# Fitting a minibinder to a Rhodococcus 2'-5' RNA ligase family protein

The target, a 2'-5' RNA ligase family protein from Rhodococcus: MAGYEGITIALALTPGFDSLLERARHLAPTAVRPLPAHITIAMPFLSLSEVKRGTLNELSDLVSEVMPTHVEGRKLVASDRGFLGVEVPEFTPVLERVQAKWPALTPYDGRYGDESRPHVTISTKAEPSQLETLRELADVALPLTSAVMGPVVVTMEGGQWRLVGAEVG

The starting binder, 76 residues long: MKKEKKKFKKRIEDLEEMADDAQKPEVKAIINFVKSYYQAAYSLLGDDDDEEDKKFVKNIDKFYKKGMKIIKKLAK

Folding the sequences together gives this model.
């Protein structure tokens, strides 16, 4: 996560996928981040100094009418770089609203291209044999449904998430 | 906002106790995330009763209520 220091991330939690991620982490601990299951809405989001009560209120208001109360994960998406995720297309309007409000934001800092479509990440750097194992695990577990909690904004420091406010106040 | 800050502080204490008592790891994780969110919110609250602060409190309360429903459902 070295490229994310000093940025913020807007995201929503999807706890219904946490059980899958825990099992995936048991099977491939170096490939599965020890983070709660989530959908990234914007990464990077605004700078840390720009994210205050007013901005958090704006984000919440902006997405409140389009953010689903639940999502269903049915299909996997993978890359040759070891990424595996569960597609959550129901979040497309959420991402679109945020991008329209803040058009200067660059989704995933441009790193993932079309792979920046809304998803819940399972792995980020699985070796090919790990990826095959994780895909088989996920295929058996899907479809999954999750409640959606958010939006929330976090910052990255030292490879860990920190909620905005806890470190600046 | 003094009343709201006291409410936040009480909820942080309650969530701390709930996290200590939680038996399922996924439930404990959600409780700790909601607690951390309240800690961050507490640090952002001003002392004034302006509309921005009132709206912020309402949004934090929505997050808390949804979190509590999810925690109850998963704990069973």
């Amino acid at each position: 996560m070295a490229g994310y220091e000093g940025i913020t991330i807007a995201l929503a939690l999807t706890p219904g996928f946490d059980s899958l991620l825990e099992r995936a982490r048991h099977l491939a601990p170096t490939a599965v981040r020890p983070l709660p299951a989530h959908i990234t809405i914007a990464m990077p989001f605004l700078s840390l100094s720009e994210v205050k009560r007013g901005t958090l209120n704006e984000l919440s208001d902006l997405v409140s009418e389009v953010m689903p109360t639940h999502v269903e994960g049915r299909k996997l998406v993978a890359s040759d770089r070891g990424f595996l995720g569960v597609e959550v297309p129901e979040f497309t309007p959420v991402l679109e609203r945020v991008q329209a409000k803040w058009p200067a934001l660059t989704p995933y800092d441009g790193r993932y291209g079309d792979e920046s479509r809304p998803h819940v990440t399972i792995s980020t750097k699985a070796e090919p044999s790990q990826l095959e194992t994780l895909r088989e695990l996920a295929d058996v577990a899907l479809p999954l449904t999750s409640a959606v909690m958010g939006p929330v904004v976090v910052t990255m420091e030292g490879g860990q998430w920190r909620l905005v406010g806890a470190e600046v106040g | 906002m003094k009343k709201e800050k006291k409410k936040f502080k009480k909820r942080i204490e309650d969530l701390e106790e709930m996290a200590d008592d939680a038996q399922k790891p996924e439930v404990k994780a959600i409780i700790n995330f909601v607690k951390s969110y309240y800690q961050a919110a507490y640090s952002l609250l001003g002392d004034d009763d302006d509309e921005e602060d009132k709206k912020f409190v309402k949004n934090i309360d929505k997050f808390y209520k949804k979190g509590m429903k999810i925690i109850k459902k998963l704990a069973k």

The site combines a hydrophobic patch, including the target's Leu13, Met149, Val152 and Leu163, with a polar helix bearing Arg53, Asn57 and Asp61. The binder covers both with its helices 2 and 3. All structures and outcomes here are computed rather than measured, and may be mistaken.

Each step makes replacements in the baseline, the best binder so far.

## The edges of the interface and the helix behind it

Problem 1. Keep, cut or indifferent: tyrosine in place of Glu26, with phenylalanine in place of Lys66?

Solution. Cut; predicted binding worsens. Glu26 only grazes the target's Asp18, but Lys66 hydrogen-bonds to the target backbone at Thr69 and Val148, which a phenylalanine ring cannot do. That loss may matter, though the variant has no reliable modelled placement and neither replacement is tested alone.

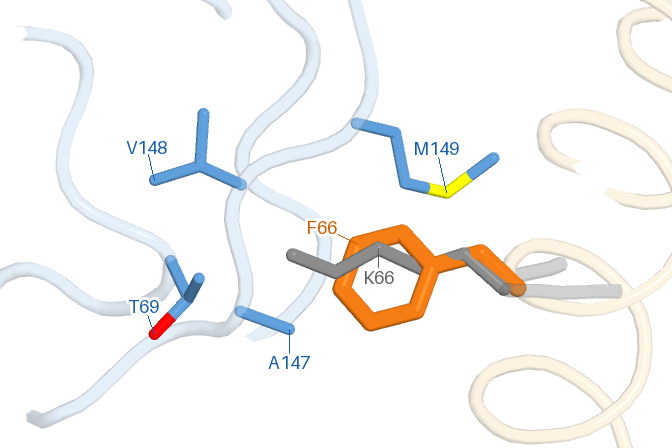
Phenylalanine in place of Lys66 near target Thr69, Ala147, Val148 and Met149, with the old side chain gray, the new one orange and target residues blue. Only one of the repeated predictions is pictured each time, with dashes for its possible hydrogen bonds; the discussion ignores those that don't recur across predictions.

Problem 2. Is the effect on affinity of phenylalanine in place of Ser36 and arginine in place of Asn59 positive, negative or null?

Solution. Negative, by prediction, so the baseline stays. Ser36 lies at the edge of the target's Leu163, and Asn59 hydrogen-bonds to the target's Asn57. Larger side chains might crowd these spots, but the complex is too uncertain to tell.

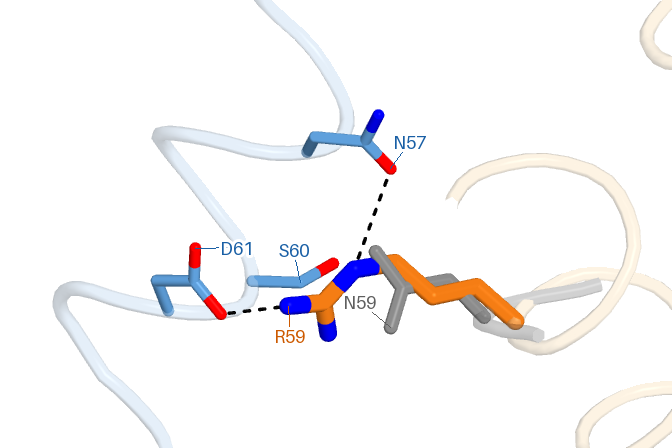
Arginine in place of Asn59, near target Asn57, Ser60 and Asp61.

Problem 3. Does the variant with alanine in place of Leu15 bind worse than the baseline?

Solution. No, it is predicted to bind better and becomes the baseline. Neither side chain at this helix 1 position holds a contact with the target, so the effect is probably indirect. Binder Glu26, Ile30 and Phe33 gain packing on target Asp18, Pro36 and Val154 respectively, while binder Ile30 and Ile70 leave target Pro15. The smaller residue may let the helices settle differently.

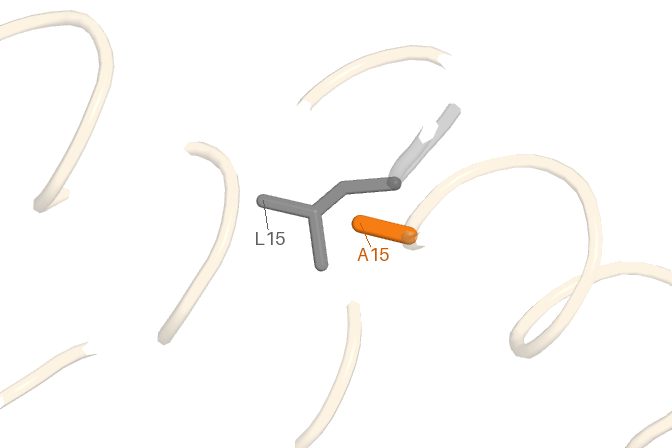
Alanine in place of Leu15, with no target residue near enough to draw.

Problem 4. What happens to binding when the binder carries phenylalanine in place of Leu74?

Solution. Predicted binding deteriorates sharply, and leucine stays. Both residues, near the end of helix 3, rest against the target's Pro15. Elsewhere, binder Ile30 moves from target Pro36 to Pro15, and binder Leu44 gains packing on target Arg53 as binder Glu52 loses it. The bulky ring may disturb the seating of the whole binder.

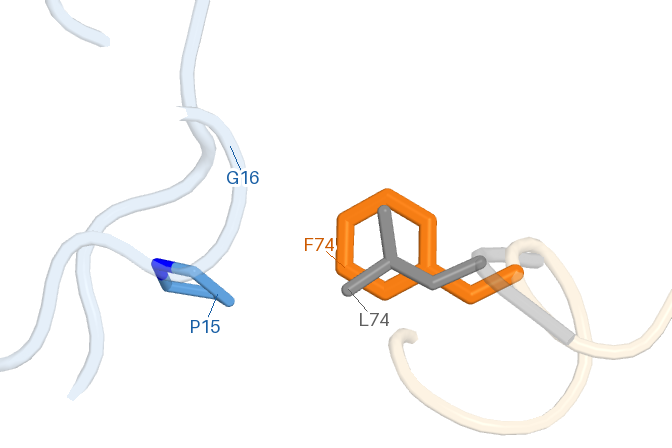
Phenylalanine in place of Leu74, beside target Pro15 and Gly16.

## The polar helix and the hydrophobic patch

Problem 5. With glutamine in place of both Glu52 and Lys66, does binding go down?

Solution. Yes, predicted binding falls a long way, and both are dropped. Gln52 retains a backbone hydrogen bond to the target's Asn57, but loses glutamate's packing on Arg53 and Gly54 and its bond to the Gly54 backbone. Gln66 leans on the target's Met149 instead of bonding to the Val148 backbone. Helix 3 thus loses two anchors, and either could account for the fall.

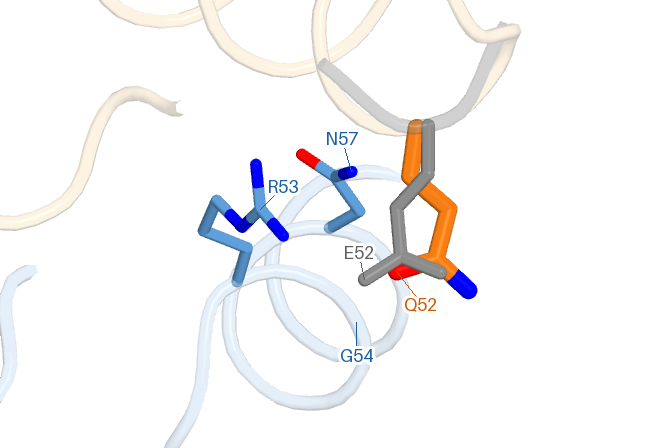
Glutamine in place of Glu52, near target Arg53, Gly54 and Asn57.

Problem 6. What is the call on arginine in place of Ile30 and asparagine in place of Phe63: keep, cut or indifferent?

Solution. Cut; computed binding is far worse. Ile30 sits against the target's Asp18 and Pro36, and Phe63 covers its Met149, Gly150 and Val152. No dependable arrangement emerges for the variant, plausibly because polar side chains make poor partners for these largely nonpolar surfaces.

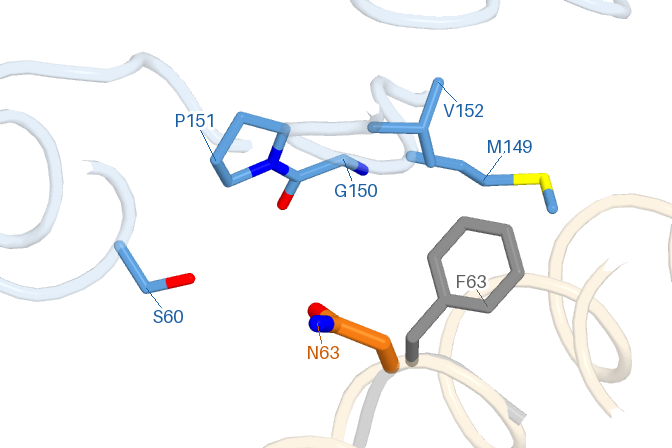
Asparagine in place of Phe63, overlaid on the earlier design's pose, near target Met149, Gly150, Pro151 and Val152.

Problem 7. Does methionine in place of both Ala29 and Glu52 have a positive, negative or null effect on affinity?

Solution. Positive in the prediction, and both enter the baseline. Ala29 has no lasting contact, whereas the longer, flexible Met29 reaches from helix 2 to the target's loop at Leu35 and Pro36. Binder Phe33 also gains that proline, and binder Pro25 meets target Glu22. Met52 gives up glutamate's hydrogen bonds but still lies against target Arg53 and Gly54. The added hydrophobic contact is a plausible cause, though the replacements are not separated.

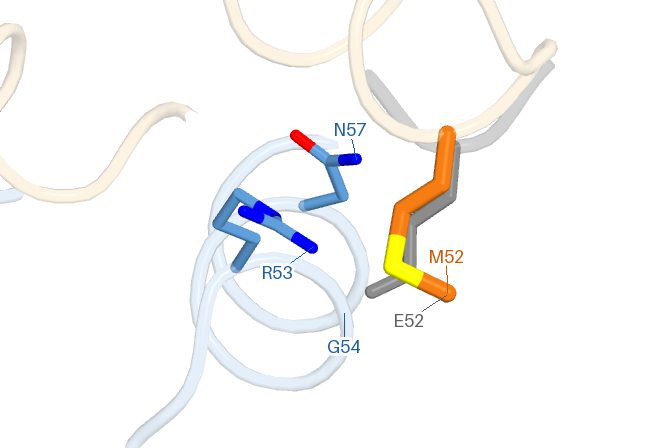
Methionine in place of Glu52, near target Arg53, Gly54 and Asn57.

Problem 8. Is binding worse with leucine in place of Ile30, glutamate in place of Met52, and asparagine in place of both Ser43 and Asp53?

Solution. No, it is modelled as better, and all four carry forward. Leu30 meets the target's Pro36 rather than Pro15 and Asp18, while Asn43 preserves serine's hydrogen bond to the target's Gly165 backbone. Glu52 keeps methionine's packing and adds a salt bridge to target Arg53 and a backbone hydrogen bond to Asn57. Binder Asn53 trades aspartate's salt bridge for packing and a hydrogen bond with that same arginine. This pairing may suit the arginine well, but the gain belongs to the set.

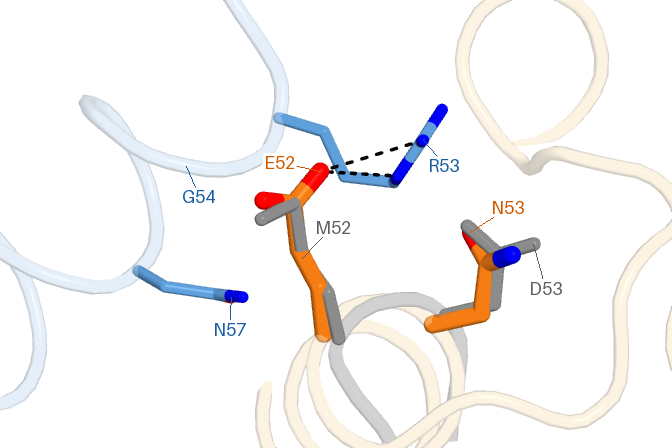
Glutamate in place of Met52 and asparagine in place of Asp53, near target Arg53, Gly54 and Asn57.

Problem 9. What becomes of binding with tyrosine in place of Asn43 and glutamine in place of Glu52?

Solution. It is expected to deteriorate greatly, so the baseline stands. Tyr43 loses the bond to target Gly165 and finds no steady substitute. Neutral Gln52 loses the salt bridge to target Arg53 and, as in step 5, the packing on Arg53 and Gly54. Since neutral methionine keeps that packing in an improved design, charge alone seems an incomplete explanation.

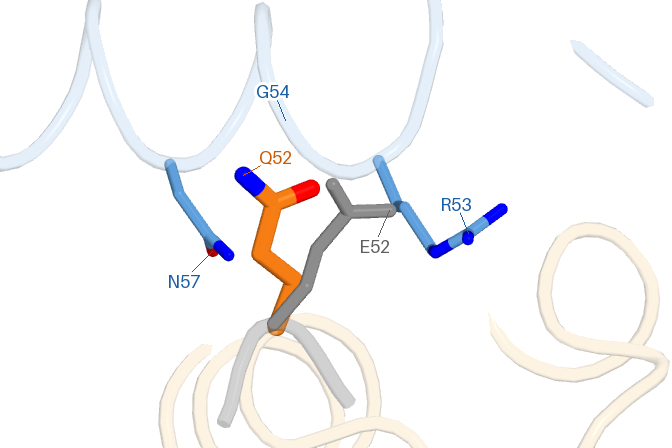
Glutamine in place of Glu52, beside target Arg53, Gly54 and Asn57.

## Helix 2 and the loop that follows

Problem 10. Does binding drop with asparagine in place of Pro25, tryptophan in place of Leu30, aspartate in place of Leu44 and tyrosine in place of Leu45?

Solution. Yes, the predicted drop is large, and none is kept. Pro25, Leu30 and Leu44 rest on target Glu22, Pro36 and Gly165 respectively, while Leu45 brushes target Arg53. The variant cannot be placed with confidence, so crowding by tryptophan and burial of aspartate's charge remain guesses.

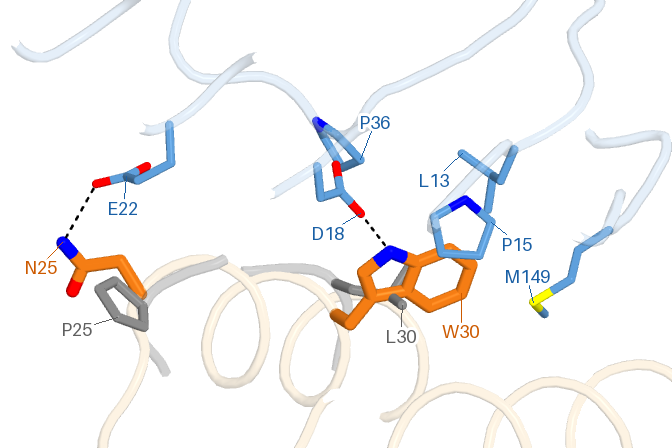
Tryptophan in place of Leu30 and asparagine in place of Pro25, near target Pro15, Asp18, Glu22 and Pro36.

Problem 11. Keep, cut or indifferent: arginine in place of Phe33, leucine in place of Gly46, aspartate in place of Glu52 and phenylalanine in place of Asn53?

Solution. Cut; predicted binding is much worse. Phe33 nests among the target's Leu13, Leu35, Pro36, Val152, Val154 and Leu163, an unlikely home for a charge. Near target Arg53, which Gly46 only skims, aspartate has less reach than Glu52, and phenylalanine lacks Asn53's hydrogen-bonding amide. Several things may go amiss at once, and the model offers no trustworthy complex.

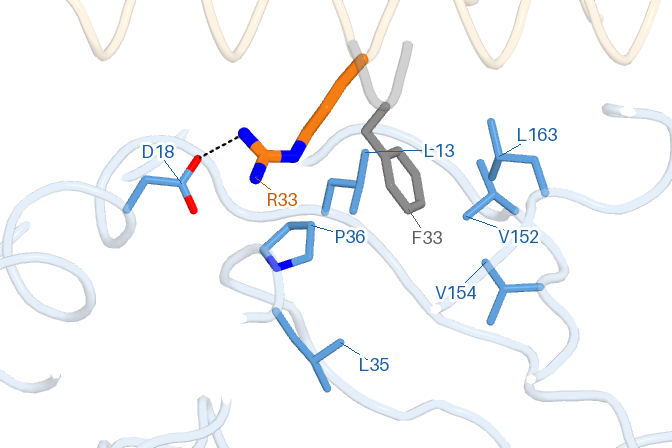
Arginine in place of Phe33, among target Leu13, Leu35, Pro36, Val152, Val154 and Leu163.

Problem 12. Is methionine in place of Leu45 positive, negative or null for affinity?

Solution. Negative, as computed, so leucine remains. Either loop residue makes only glancing contact with target Arg53. Farther off, binder Ala40 gains target Leu163 and binder Met29 loses target Arg25. These small shifts do not clearly explain the result.

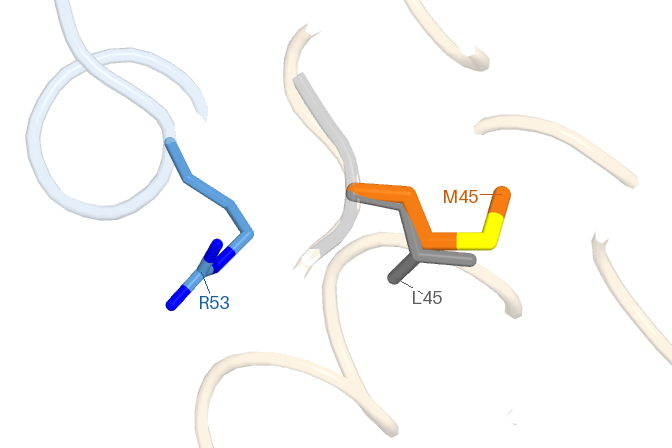
Methionine in place of Leu45, beside target Arg53.

## The charged rim and nearby positions

Problem 13. Is binding worse with lysine in place of Glu13, asparagine in place of Glu26, arginine in place of Lys55 and glutamate in place of Lys73?

Solution. Yes, it is predicted to be worse, and the set is discarded. Binder positions 13 and 73 have no stable contact before or after. Asn26 removes a like-charge pairing with target Glu22, but surrenders Glu26's packing along Asp18, Ser19 and Glu22. Arg55 keeps the salt bridge to target Asp61 without packing against it. Binder Pro25 and Met29 also lose contacts, suggesting that the start of helix 2 loosens.

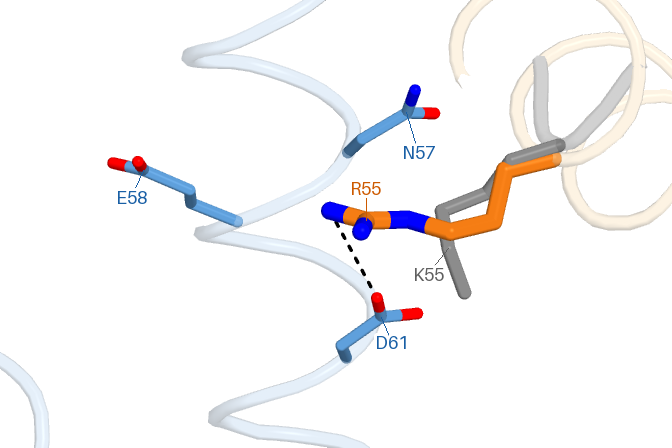
Arginine in place of Lys55, near target Asn57, Glu58 and Asp61.

Problem 14. What happens to binding with alanine in place of Gly67?

Solution. Predicted binding stays about level, and the baseline keeps glycine. Alanine generally favors a helix, but both residues scarcely reach the target's Met149, so the added methyl appears to offer the interface little.

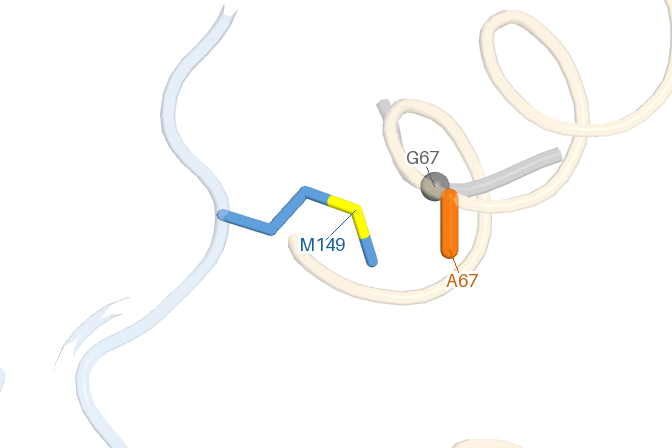
Alanine in place of Gly67, near target Met149.

Problem 15. Does binding fall with arginine in place of each of Glu26, Glu52 and Lys55, and tryptophan in place of Phe56?

Solution. Yes, steeply in the prediction, and the baseline is unchanged. Arg26 loses steady contact despite the target's nearby acids. Arg52 loses the packing and salt bridge with target Arg53, which may now repel it. Arg55 still pairs with target Asp61, and Trp56 lies against target Arg53 and Leu56. The whole binder shifts, making individual blame uncertain.

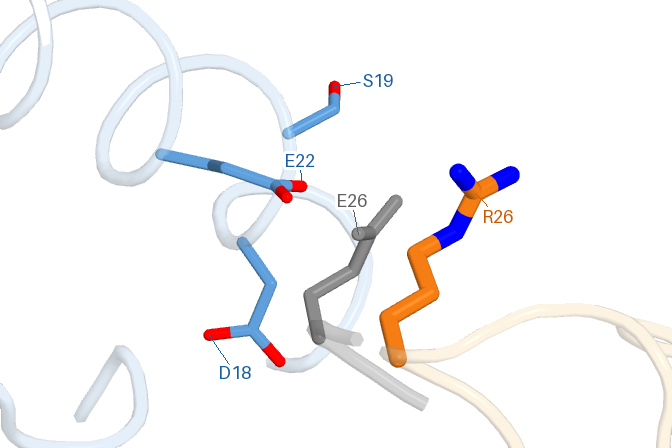
Arginine in place of Glu26, near target Asp18, Ser19 and Glu22.

Problem 16. What is the call on tyrosine in place of Glu26, alanine in place of Met29, phenylalanine in place of Ser36 and arginine in place of Asn59?

Solution. Cut; modelled binding worsens greatly. Tyr26 preserves the packing along target Asp18, Ser19 and Glu22, Phe36 still meets target Leu163, and Arg59 still bonds to target Asn57. Ala29, however, loses methionine's hold on target Arg25, Pro34, Leu35 and Pro36. That is the most conspicuous suspect, although binder Glu52 also loses its salt bridge.

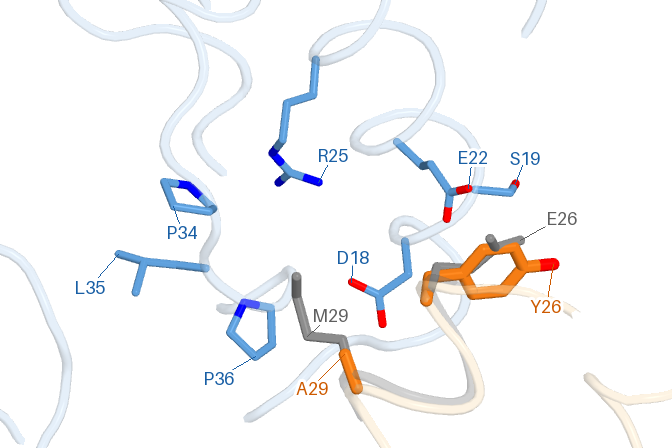
Tyrosine in place of Glu26 and alanine in place of Met29, near target Asp18, Glu22, Arg25, Pro34, Leu35 and Pro36.

Problem 17. Is the effect on affinity of threonine in place of Asp50 positive, negative or null?

Solution. Roughly null, by prediction, so aspartate stays. Neither loop residue steadily engages the target, which probably explains why removing the charge matters little.

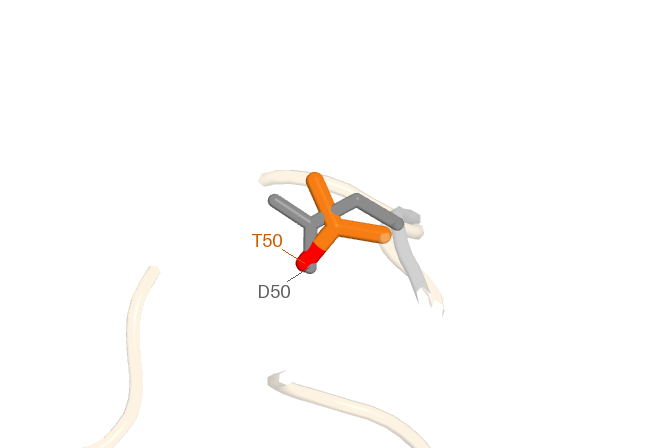
Threonine in place of Asp50, with no target residue near enough to draw.

## The whole interface

The best design comes from step 8. It has a confidently modelled interface and is predicted to bind far better than the start, from which it differs by Ala15, Met29, Leu30, Asn43 and Asn53.

Its sequence: MKKEKKKFKKRIEDAEEMADDAQKPEVKMLINFVKSYYQAAYNLLGDDDDEENKKFVKNIDKFYKKGMKIIKKLAK

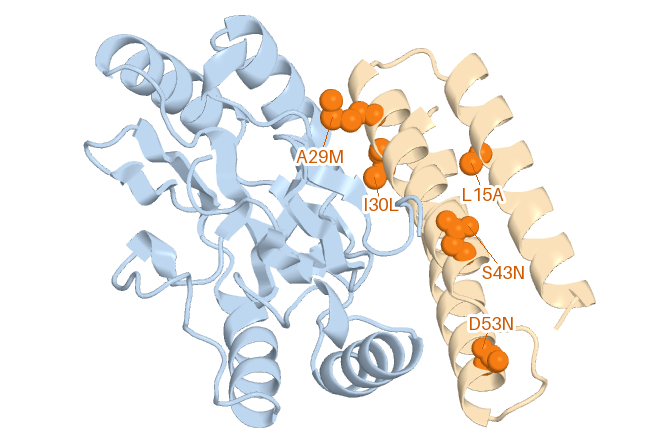
The final complex, with the target pale blue, the binder pale orange and side chains that differ from the start as orange spheres.

The predictions favor a hydrophobic center, with binder Phe33, Tyr37 and Phe63 over the patch around target Val152. Beside it they favor a long, nonpolar Met29 and an aliphatic Leu30 at the target's Pro36 loop, and binder Ile70 and Leu74 against target Pro15. Behind the interface, alanine is preferred to leucine at binder position 15, the only gain traced to a single replacement.

On the polar side, the favored design meets target Arg53 with the binder's acidic Glu52, amide Asn53 and aromatic Phe56, and target Asp61 with basic Lys55. Binder Asn43, Asn59 and Lys66 supply hydrogen bonds. Position 52 appears to need a side chain that lies against target Arg53 and Gly54, as glutamate and methionine do.

The predictions disfavor phenylalanine at binder position 74 and methionine at 45. Less certainly, because the replacements come in groups, they warn against polar residues at 30, 33 and 63, glutamine or arginine at 52, shortening Met29, and giving up Glu26's packing for a seemingly better charge match.